# Mutating a helical minibinder against DNA-deoxyinosine glycosylase

The starting design is an 85-residue minibinder that lays two helices against a largely helical patch of bacterial DNA-deoxyinosine glycosylase.

Target: MKREFQTHPFGPIYDKDSKILILGSFPSVKSREESFFYAHKQNRFWKVIQSITNSGGILDTDEEKARMLLESKIALWDTIASCDIIGSSDASITNVKPNDLREIINHSKVKQIYCNGTTSYNLYQKYVKKDLGISAIKLPSTSPANAAWSLEQLILAWDLEITQHL

Starting design: SLAAQEKALDKKLRKVVRDFVKRNPDFSRAEQQQVAGEMFEAAEALKAKMRSGELAGKSLGELIAILVKALAPVGEAFLKRRRAQ

Here is the predicted structure of the unmutated complex.
């Protein structure tokens, strides 16, 4: 596979009432193809969010997923606006231009930022934290690559950190 | 069903962890996650007994009571270790 320049192909999810912001790093190949967050079937993100927000119902469409986030006061974005990347390899990421998160912060009630996994956290620390002035909390990754964490372990860890700020 | 019972125990576990952490406001985030992990492991041991059939015939209410009894000493042991530091 070949390293290619990629730009983030879709926008953040947030509104004026969002209380927290969850950040990934950069969308996977599948998420770029589908133009929506965490589109890989094995990624546990949507199951985790649905569990900790006690959201019932069906999450079949992007619109239903976005509505769940907004009703729960959760903003969602990624740290990277553009980069050079090989496939979905977080380790291959170079030439990073970060997203400017000030639009979200200035037009919402976000007071706490969480990073979904170590790559997102390290990118936030390197490119964003100093300019934004907000400390982030690292969460265990929902990626299927994080095989040491079961779905229930993820839900427990995320619940403990997130629900106190909702 | 067994799956429904385990799901109910998972919800109860989350509440027990949240309540324990709330009663101990001086815990760091690392301490909160550590005791949550220890309580998770105790809950998994109970689920293993459920899957083996050892607790066949118990109602959901009885299983929840067994869970709460199993989690209490985990919290107390954590506090004891913390005081010894």
């Amino acid at each position: 596979m070949k390293r290619e320049f990629q730009t983030h192909p879709f926008g953040p999810i947030y509104d004026k009432d969002s209380k927290i912001l969850i950040l990934g790093s950069f969308p996977s190949v599948k998420s770029r193809e589908e133009s929506f967050f965490y589109a890989h079937k094995q990624n546990r993100f949507w199951k985790v969010i649905q569990s900790i927000t006690n959201s019932g119902g069906i999450l079949d469409t992007d619109e239903e997923k976005a509505r769940m986030l907004l009703e729960s006061k959760i903003a969602l974005w990624d740290t990277i606006a553009s980069c050079d990347i090989i496939g979905s390899s977080d380790a291959s990421i170079t030439n990073v231009k970060p997203n400017d998160l000030r639009e979200i912060i200035n037009h919402s009630k976000v007071k706490q930022i969480y990073c979904n996994g170590t790559t997102s956290y390290n990118l936030y620390q390197k490119y964003v934290k100093k300019d934004l002035g907000i400390s982030a909390i690292k969460l265990p990754s929902t990626s299927p690559a994080n095989a040491a964490w079961s779905l229930e372990q993820l839900i427990l860890a995320w619940d403990l950190e997130i629900t106190q700020h909702l | 069903s067994l799956a429904a019972q385990e799901k109910a125990l998972d919800k109860k576990l989350r509440k027990v962890v949240r309540d324990f952490v709330k009663r101990n406001p001086d815990f760091s985030r690392a301490e909160q996650q550590q005791v949550a992990g220890e309580m998770f492991e105790a809950a998994e041991a109970l689920k293993a007994k459920m899957r083996s059939g050892e607790l066949a015939g118990k109602s959901l209410g009885e299983l929840i009571a067994i869970l709460v009894k199993a989690l209490a000493p985990v919290g107390e042991a954590f506090l004891k270790r913390r005081r010894a530091q």

From binder helix 1, Asp10 meets target Glu152, Arg14 and Arg18 reach Asp159, and Val17 and Val21 together cover Leu156 and Leu160. From helix 2, Ala36 and Phe40 also touch target Leu156, Gln33 hydrogen-bonds to Ala157 and Glu161, and Arg29 rests on Ile137. All structures and effects here come from computational prediction, not measurement.

Each mutant alters the parent sequence, meaning the best binder so far.

## 1. Arg14Glu/Arg18Lys/Arg29Gln/Ala36Glu

Arg14 touches target Ile155 and Asp159, Arg18 pairs with Asp159, Arg29 meets Ile137, and Ala36 meets Leu156. What happens when all four change?

Result: A large predicted loss, with no reliable placement of the binder. New carboxylates beside an acid and a leucine are plausible causes.

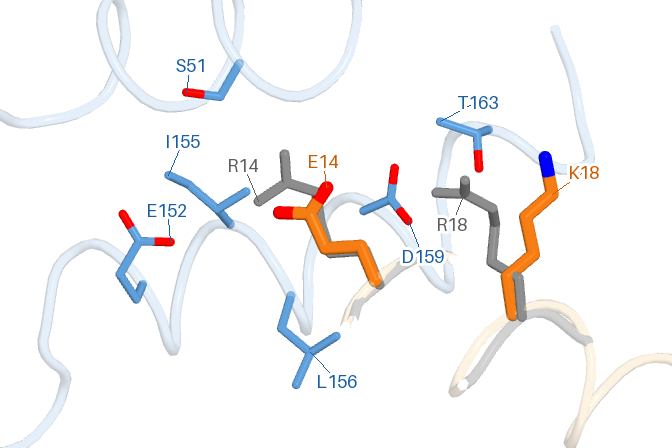
Arg14Glu/Arg18Lys overlaid on the parent pose near target Ile155 and Asp159, with old side chains gray, new ones orange and target residues blue. The close-ups each come from a single predicted structure, whose polar contacts are dashed; the text counts only contacts that most of the models share.

## 2. Asp10Phe

Asp10 lies against target Glu152, acid beside acid. How does an aromatic ring fare here?

Result: The mutant far outperforms in silico and becomes the parent sequence. Phe10 contacts target Glu152 and Ile155, while binder Arg14 gains hydrogen bonds to target Ser51 and a salt bridge with Asp159. Nonpolar packing probably replaces charge repulsion.

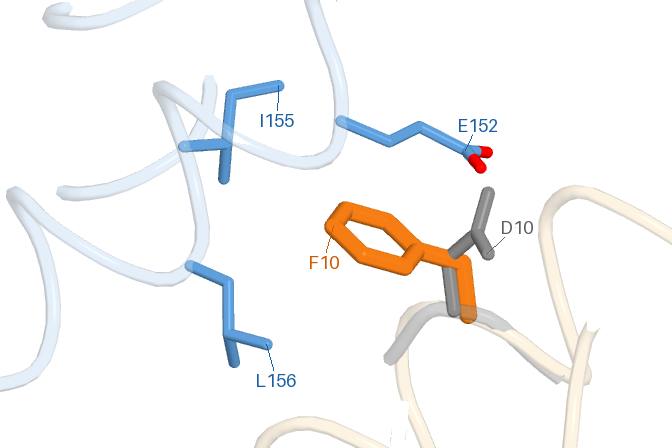
Asp10Phe beside target Glu152, Ile155 and Leu156.

## 3. Arg29Glu

Arg29, on helix 2, leans on target Ile137. Does reversing its charge matter?

Result: The mutation is predicted to be very damaging. Glu29 still touches Ile137 but is probably repelled by nearby target Glu161.

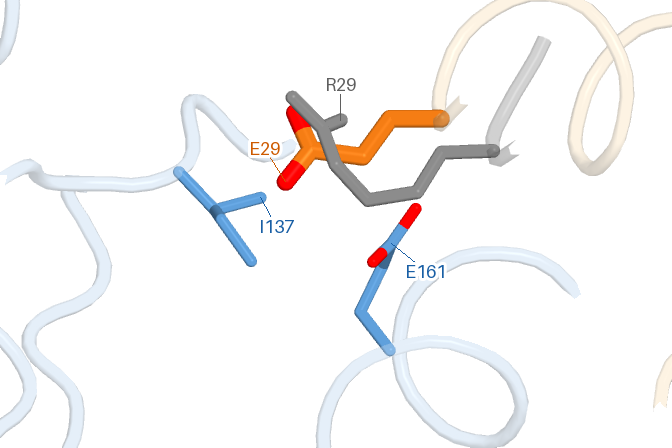
Arg29Glu with target Ile137 and Glu161.

## 4. Arg29Tyr

What if uncharged tyrosine takes the same arginine's place against target Ile137?

Result: A predicted loss. Tyr29 contacts target Ile137 and Glu161 and hydrogen-bonds to the Lys138 backbone, yet a positive charge near Glu161 may be worth more.

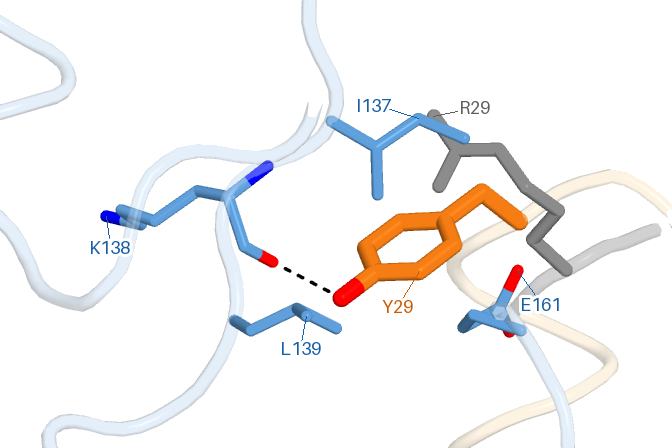
Arg29Tyr near target Ile137, Lys138 and Glu161.

## 5. Phe10Lys

Phe10 sits against target Glu152 and Ile155. What does a positive charge do there?

Result: It is predicted to destabilize the complex greatly, and no dependable pose emerges. Although lysine could pair with Glu152, nonpolar packing seems to matter more.

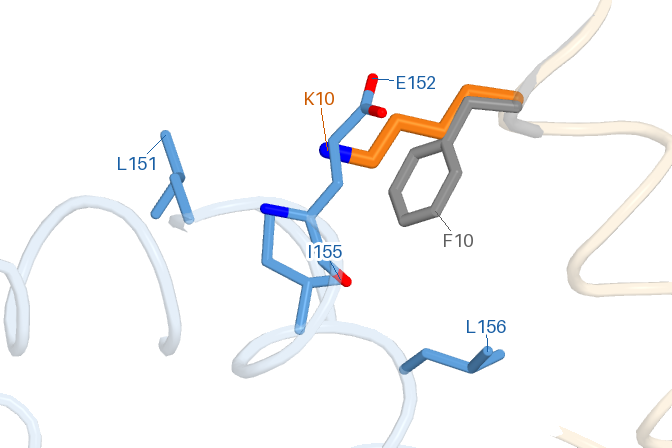
Phe10Lys overlaid on the parent pose near target Glu152 and Ile155.

## 6. Gln33Arg

Gln33 hydrogen-bonds to target Glu161 and the Ala157 backbone. How does arginine compare?

Result: It underperforms badly in silico. Arg33 forms a salt bridge with Glu161 but gives up Ala157, and binder Val17 loses target Leu160. The shorter amide probably fits this spot more precisely.

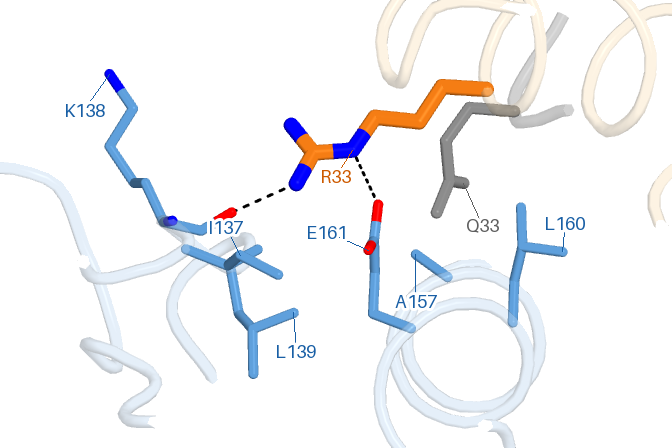
Gln33Arg among target Ala157, Leu160 and Glu161.

## 7. Lys7Ala/Ile64Lys

Neither Lys7 on helix 1 nor Ile64 on helix 3 consistently touches the target. Does replacing them have an effect?

Result: A predicted gain, and both mutations are carried forward. Neither new residue makes a lasting contact, but binder Arg29 gains a salt bridge with target Glu161 while Val17 loses target Leu160. The contacts do not clearly explain the gain.

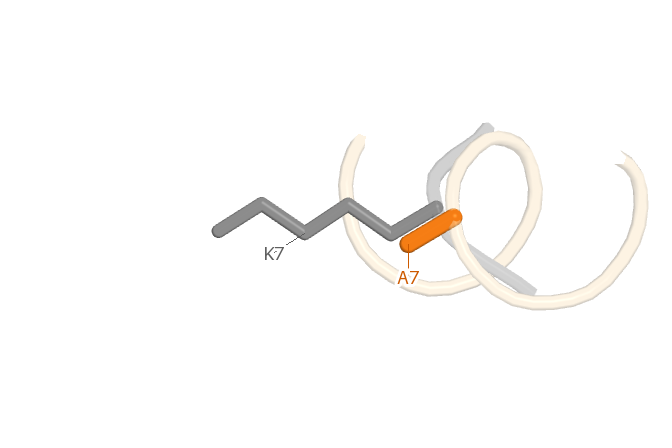
Lys7Ala, with no target residue near enough to draw.

## 8. Leu2Ile/Phe10Leu/Phe27Leu/Ala43Phe

Phe10 now touches target Glu152, Ile155 and Leu156, whereas Leu2, loop residue Phe27 and Ala43 have no regular target partner. What follows from changing all four?

Result: The set is predicted to be advantageous and enters the parent sequence. Leu10 retains Glu152 and Ile155, and Phe43 reaches Glu152 from helix 2. Binder Leu13 and Arg14 add contacts with target Leu156 and Ile52, respectively. Broader packing may be responsible, though no single mutation can be credited.

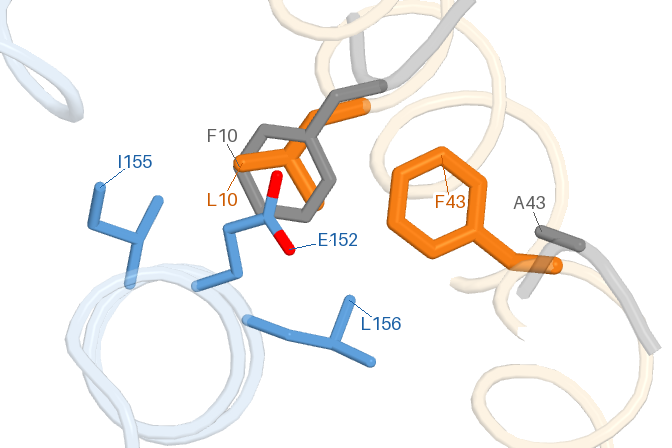
Phe10Leu/Ala43Phe around target Glu152, Ile155 and Leu156.

## 9. Arg14Lys/Val21Thr/Ala36Asp/Phe40Lys

Arg14 bonds to target Ser51 and Asp159, Val21 covers Leu160, and Ala36 and Phe40 share Leu156. How does a more polar face perform?

Result: A large predicted loss, leaving the pose uncertain. Surrounding the target's leucines with polar and charged groups is a likely cost.

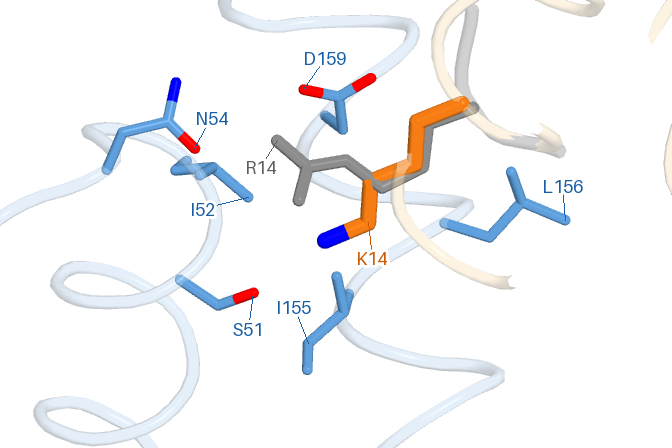
Arg14Lys overlaid on the parent pose near target Ser51 and Asp159.

## 10. Leu10Val/Leu13Phe/Gln33Ile/Glu44Ile

Leu10 touches target Glu152 and Ile155, Leu13 touches Leu156, Gln33 bonds to Ala157 and Glu161, and Glu44 lies near Glu152. What do four nonpolar replacements do?

Result: They are predicted to be highly damaging, and the binder cannot be placed with confidence. Isoleucine cannot make Gln33's side-chain hydrogen bonds, which is one possible explanation.

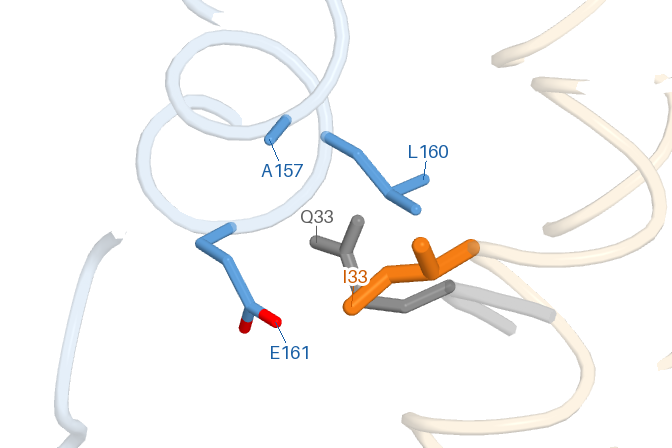
Gln33Ile with target Ala157, Leu160 and Glu161.

## 11. Arg14Gln/Gln32Val/Gln33Lys/Phe43Met

Arg14, Gln32 and Gln33 have hydrogen bonds to target Ser51, Gln164 and Glu161, respectively, and Phe43 rests on Glu152. How does exchanging them turn out?

Result: The mutant underperforms by a wide margin in silico. Gln14 bonds to target Asp159, but the other three only graze the surface. Binder Leu13, Val17 and Val21 lose leucine contacts, suggesting a loosened interface.

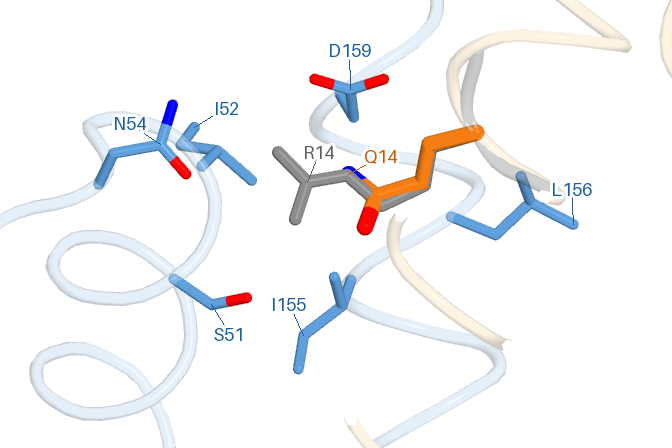
Arg14Gln near target Ser51, Ile155 and Asp159.

## 12. Lys11His/Arg14Tyr/Arg18Ala/Phe43Leu

Lys11 brushes target Asn54, both arginines pair with Asp159, and Phe43 meets Glu152. What is the combined effect?

Result: The mutations are predicted to destabilize the complex severely, with no trustworthy pose. Removing both salt bridges to Asp159 may contribute.

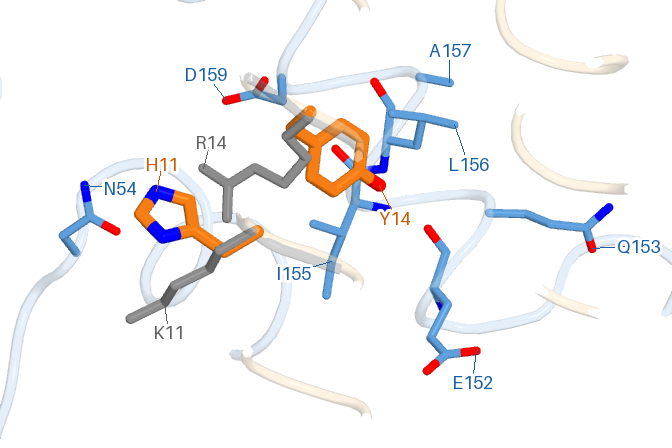
Lys11His/Arg14Tyr overlaid on the parent pose near target Asn54 and Asp159.

## 13. Arg29Tyr

Arg29 still rests on target Ile137. How does tyrosine fare in the current parent sequence?

Result: Again a predicted loss. Tyr29 makes the same contacts as before, and binder Gln33 loses target Leu160. The repeat supports a preference for positive charge here.

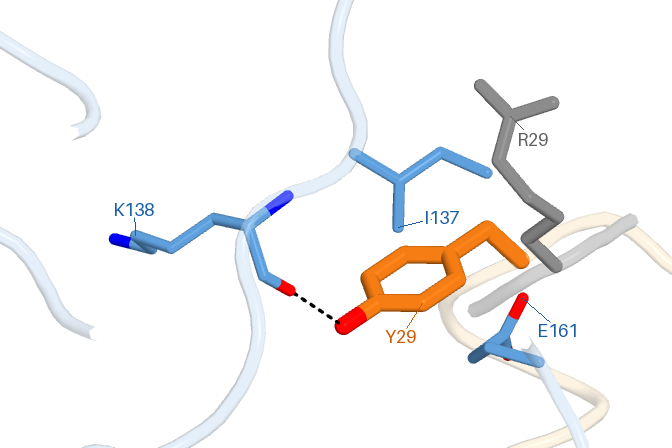
Arg29Tyr beside target Ile137, Lys138 and Glu161.

## 14. Val17Leu

Val17, on helix 1, contacts target Leu156 and Leu160. What does one extra carbon do?

Result: It is predicted to be tolerated, with little change, and is not retained. Leu17 touches both leucines, but binder Arg14, Val21 and Gln33 each lose a contact, perhaps offsetting any benefit of the bulk.

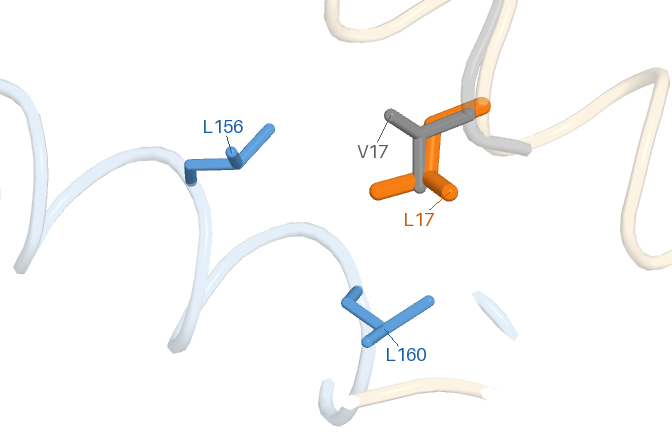
Val17Leu against target Leu156 and Leu160.

## 15. Arg14Thr/Phe40Met

Arg14 links target Ser51 and Asp159, while Phe40 covers Glu152, Gln153 and Leu156. What happens with threonine and methionine?

Result: The mutant performs about equally in silico, and the parent sequence stays. Thr14 touches target Leu156 and Asp159 without arginine's polar bonds, and Met40 keeps all three partners. Arg14 thus appears replaceable, at least alongside Met40.

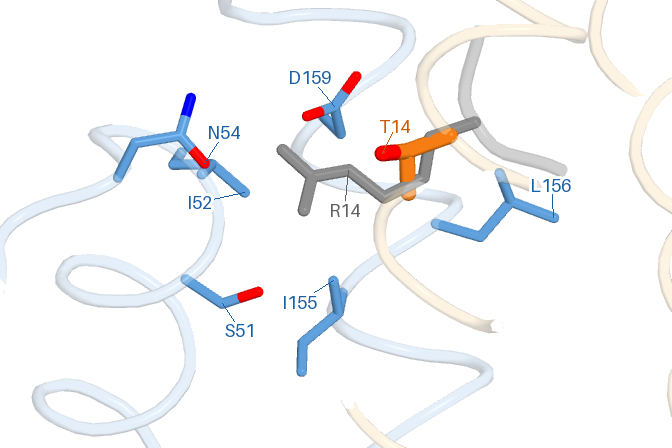
Arg14Thr near target Ser51, Leu156 and Asp159.

## 16. Phe40Val

What if valine replaces the helix 2 ring that lies across target Glu152, Gln153 and Leu156?

Result: A large predicted loss. Val40 touches the same residues, but its short, branched side chain probably fills the space less well than phenylalanine or methionine.

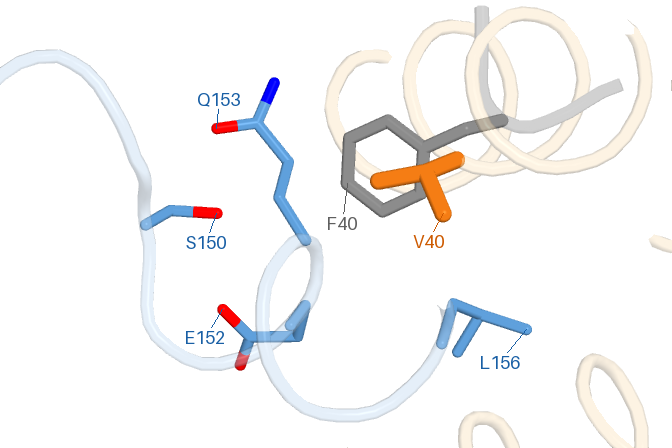
Phe40Val with target Glu152, Gln153 and Leu156.

## 17. Arg14Asn/Arg29Ser

Arg14 bonds to target Ser51 and Asp159, and Arg29 touches Ile137. How do two small, neutral residues compare?

Result: The pair is predicted to be strongly damaging. Asn14 contacts target Leu156 and Asp159, while Ser29 leaves Ile137 and hydrogen-bonds to Glu161. Since Thr14 has the same contacts as Asn14, position 29 may matter more, though neither mutation is tested alone.

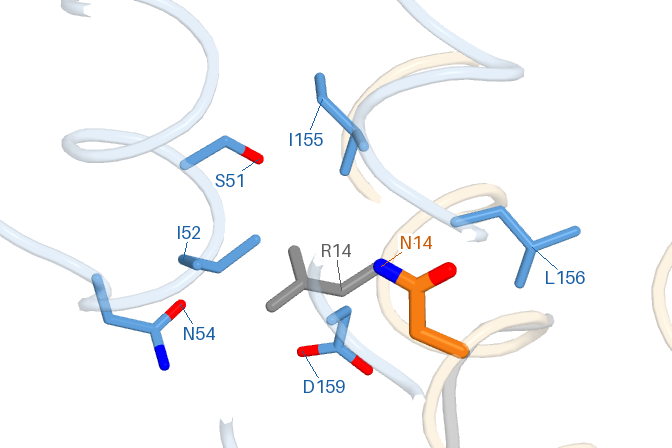
Arg14Asn beside target Ser51, Leu156 and Asp159.

## 18. Val17Leu/Gln33Glu

Val17 covers target Leu156 and Leu160, and Gln33 bonds to Ala157 and Glu161. What comes of pairing leucine with glutamate?

Result: The mutant underperforms heavily in silico. Leu17 keeps both leucines, but Glu33 loses its hydrogen bonds and puts negative charge beside Glu161. Val17Leu alone is tolerated, so Gln33Glu is the likely cause.

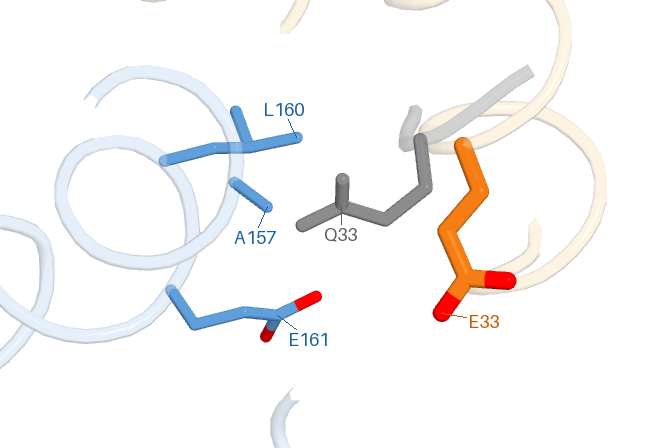
Gln33Glu among target Ala157, Leu160 and Glu161.

## What this target wants from a binder

The best design is mutant 8, which carries Leu2Ile/Lys7Ala/Asp10Leu/Phe27Leu/Ala43Phe/Ile64Lys relative to the start. It shows a large predicted gain overall and a confidently modelled interface.

Final design: SIAAQEAALLKKLRKVVRDFVKRNPDLSRAEQQQVAGEMFEAFEALKAKMRSGELAGKSLGELKAILVKALAPVGEAFLKRRRAQ

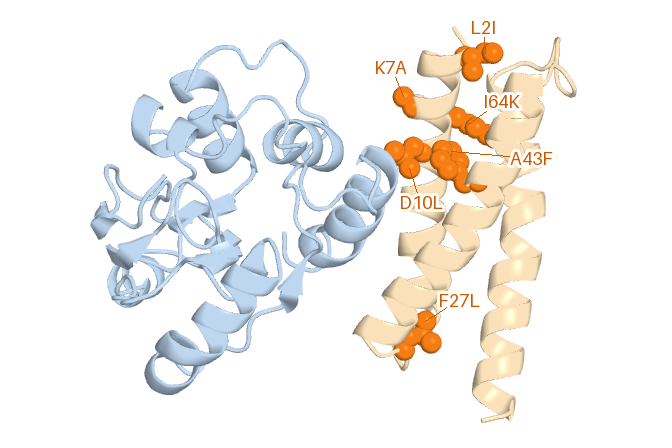
The final complex, with the target pale blue, the binder pale orange and side chains that differ from the start as orange spheres.

The predictions favor nonpolar cover over target Ile155, Leu156 and Leu160, supplied by binder positions 10, 13, 17, 21, 36 and 40. Position 10 suits phenylalanine or leucine, and position 17 accepts valine or leucine. Position 40 favors a large side chain, either phenylalanine or, at least alongside Thr14, methionine.

Around that patch, they favor glutamine at 33 for its hydrogen bonds to target Ala157 and Glu161, and arginine at 29 near Ile137 and Glu161. Binder Arg14 and Arg18 complement target Asp159, although Arg14 is not indispensable.

They argue against aspartate or lysine at 10, valine at 40, tyrosine at 29, arginine at 33, and acids facing target Glu161. An added salt bridge or hydrogen bond does not by itself bring a predicted gain.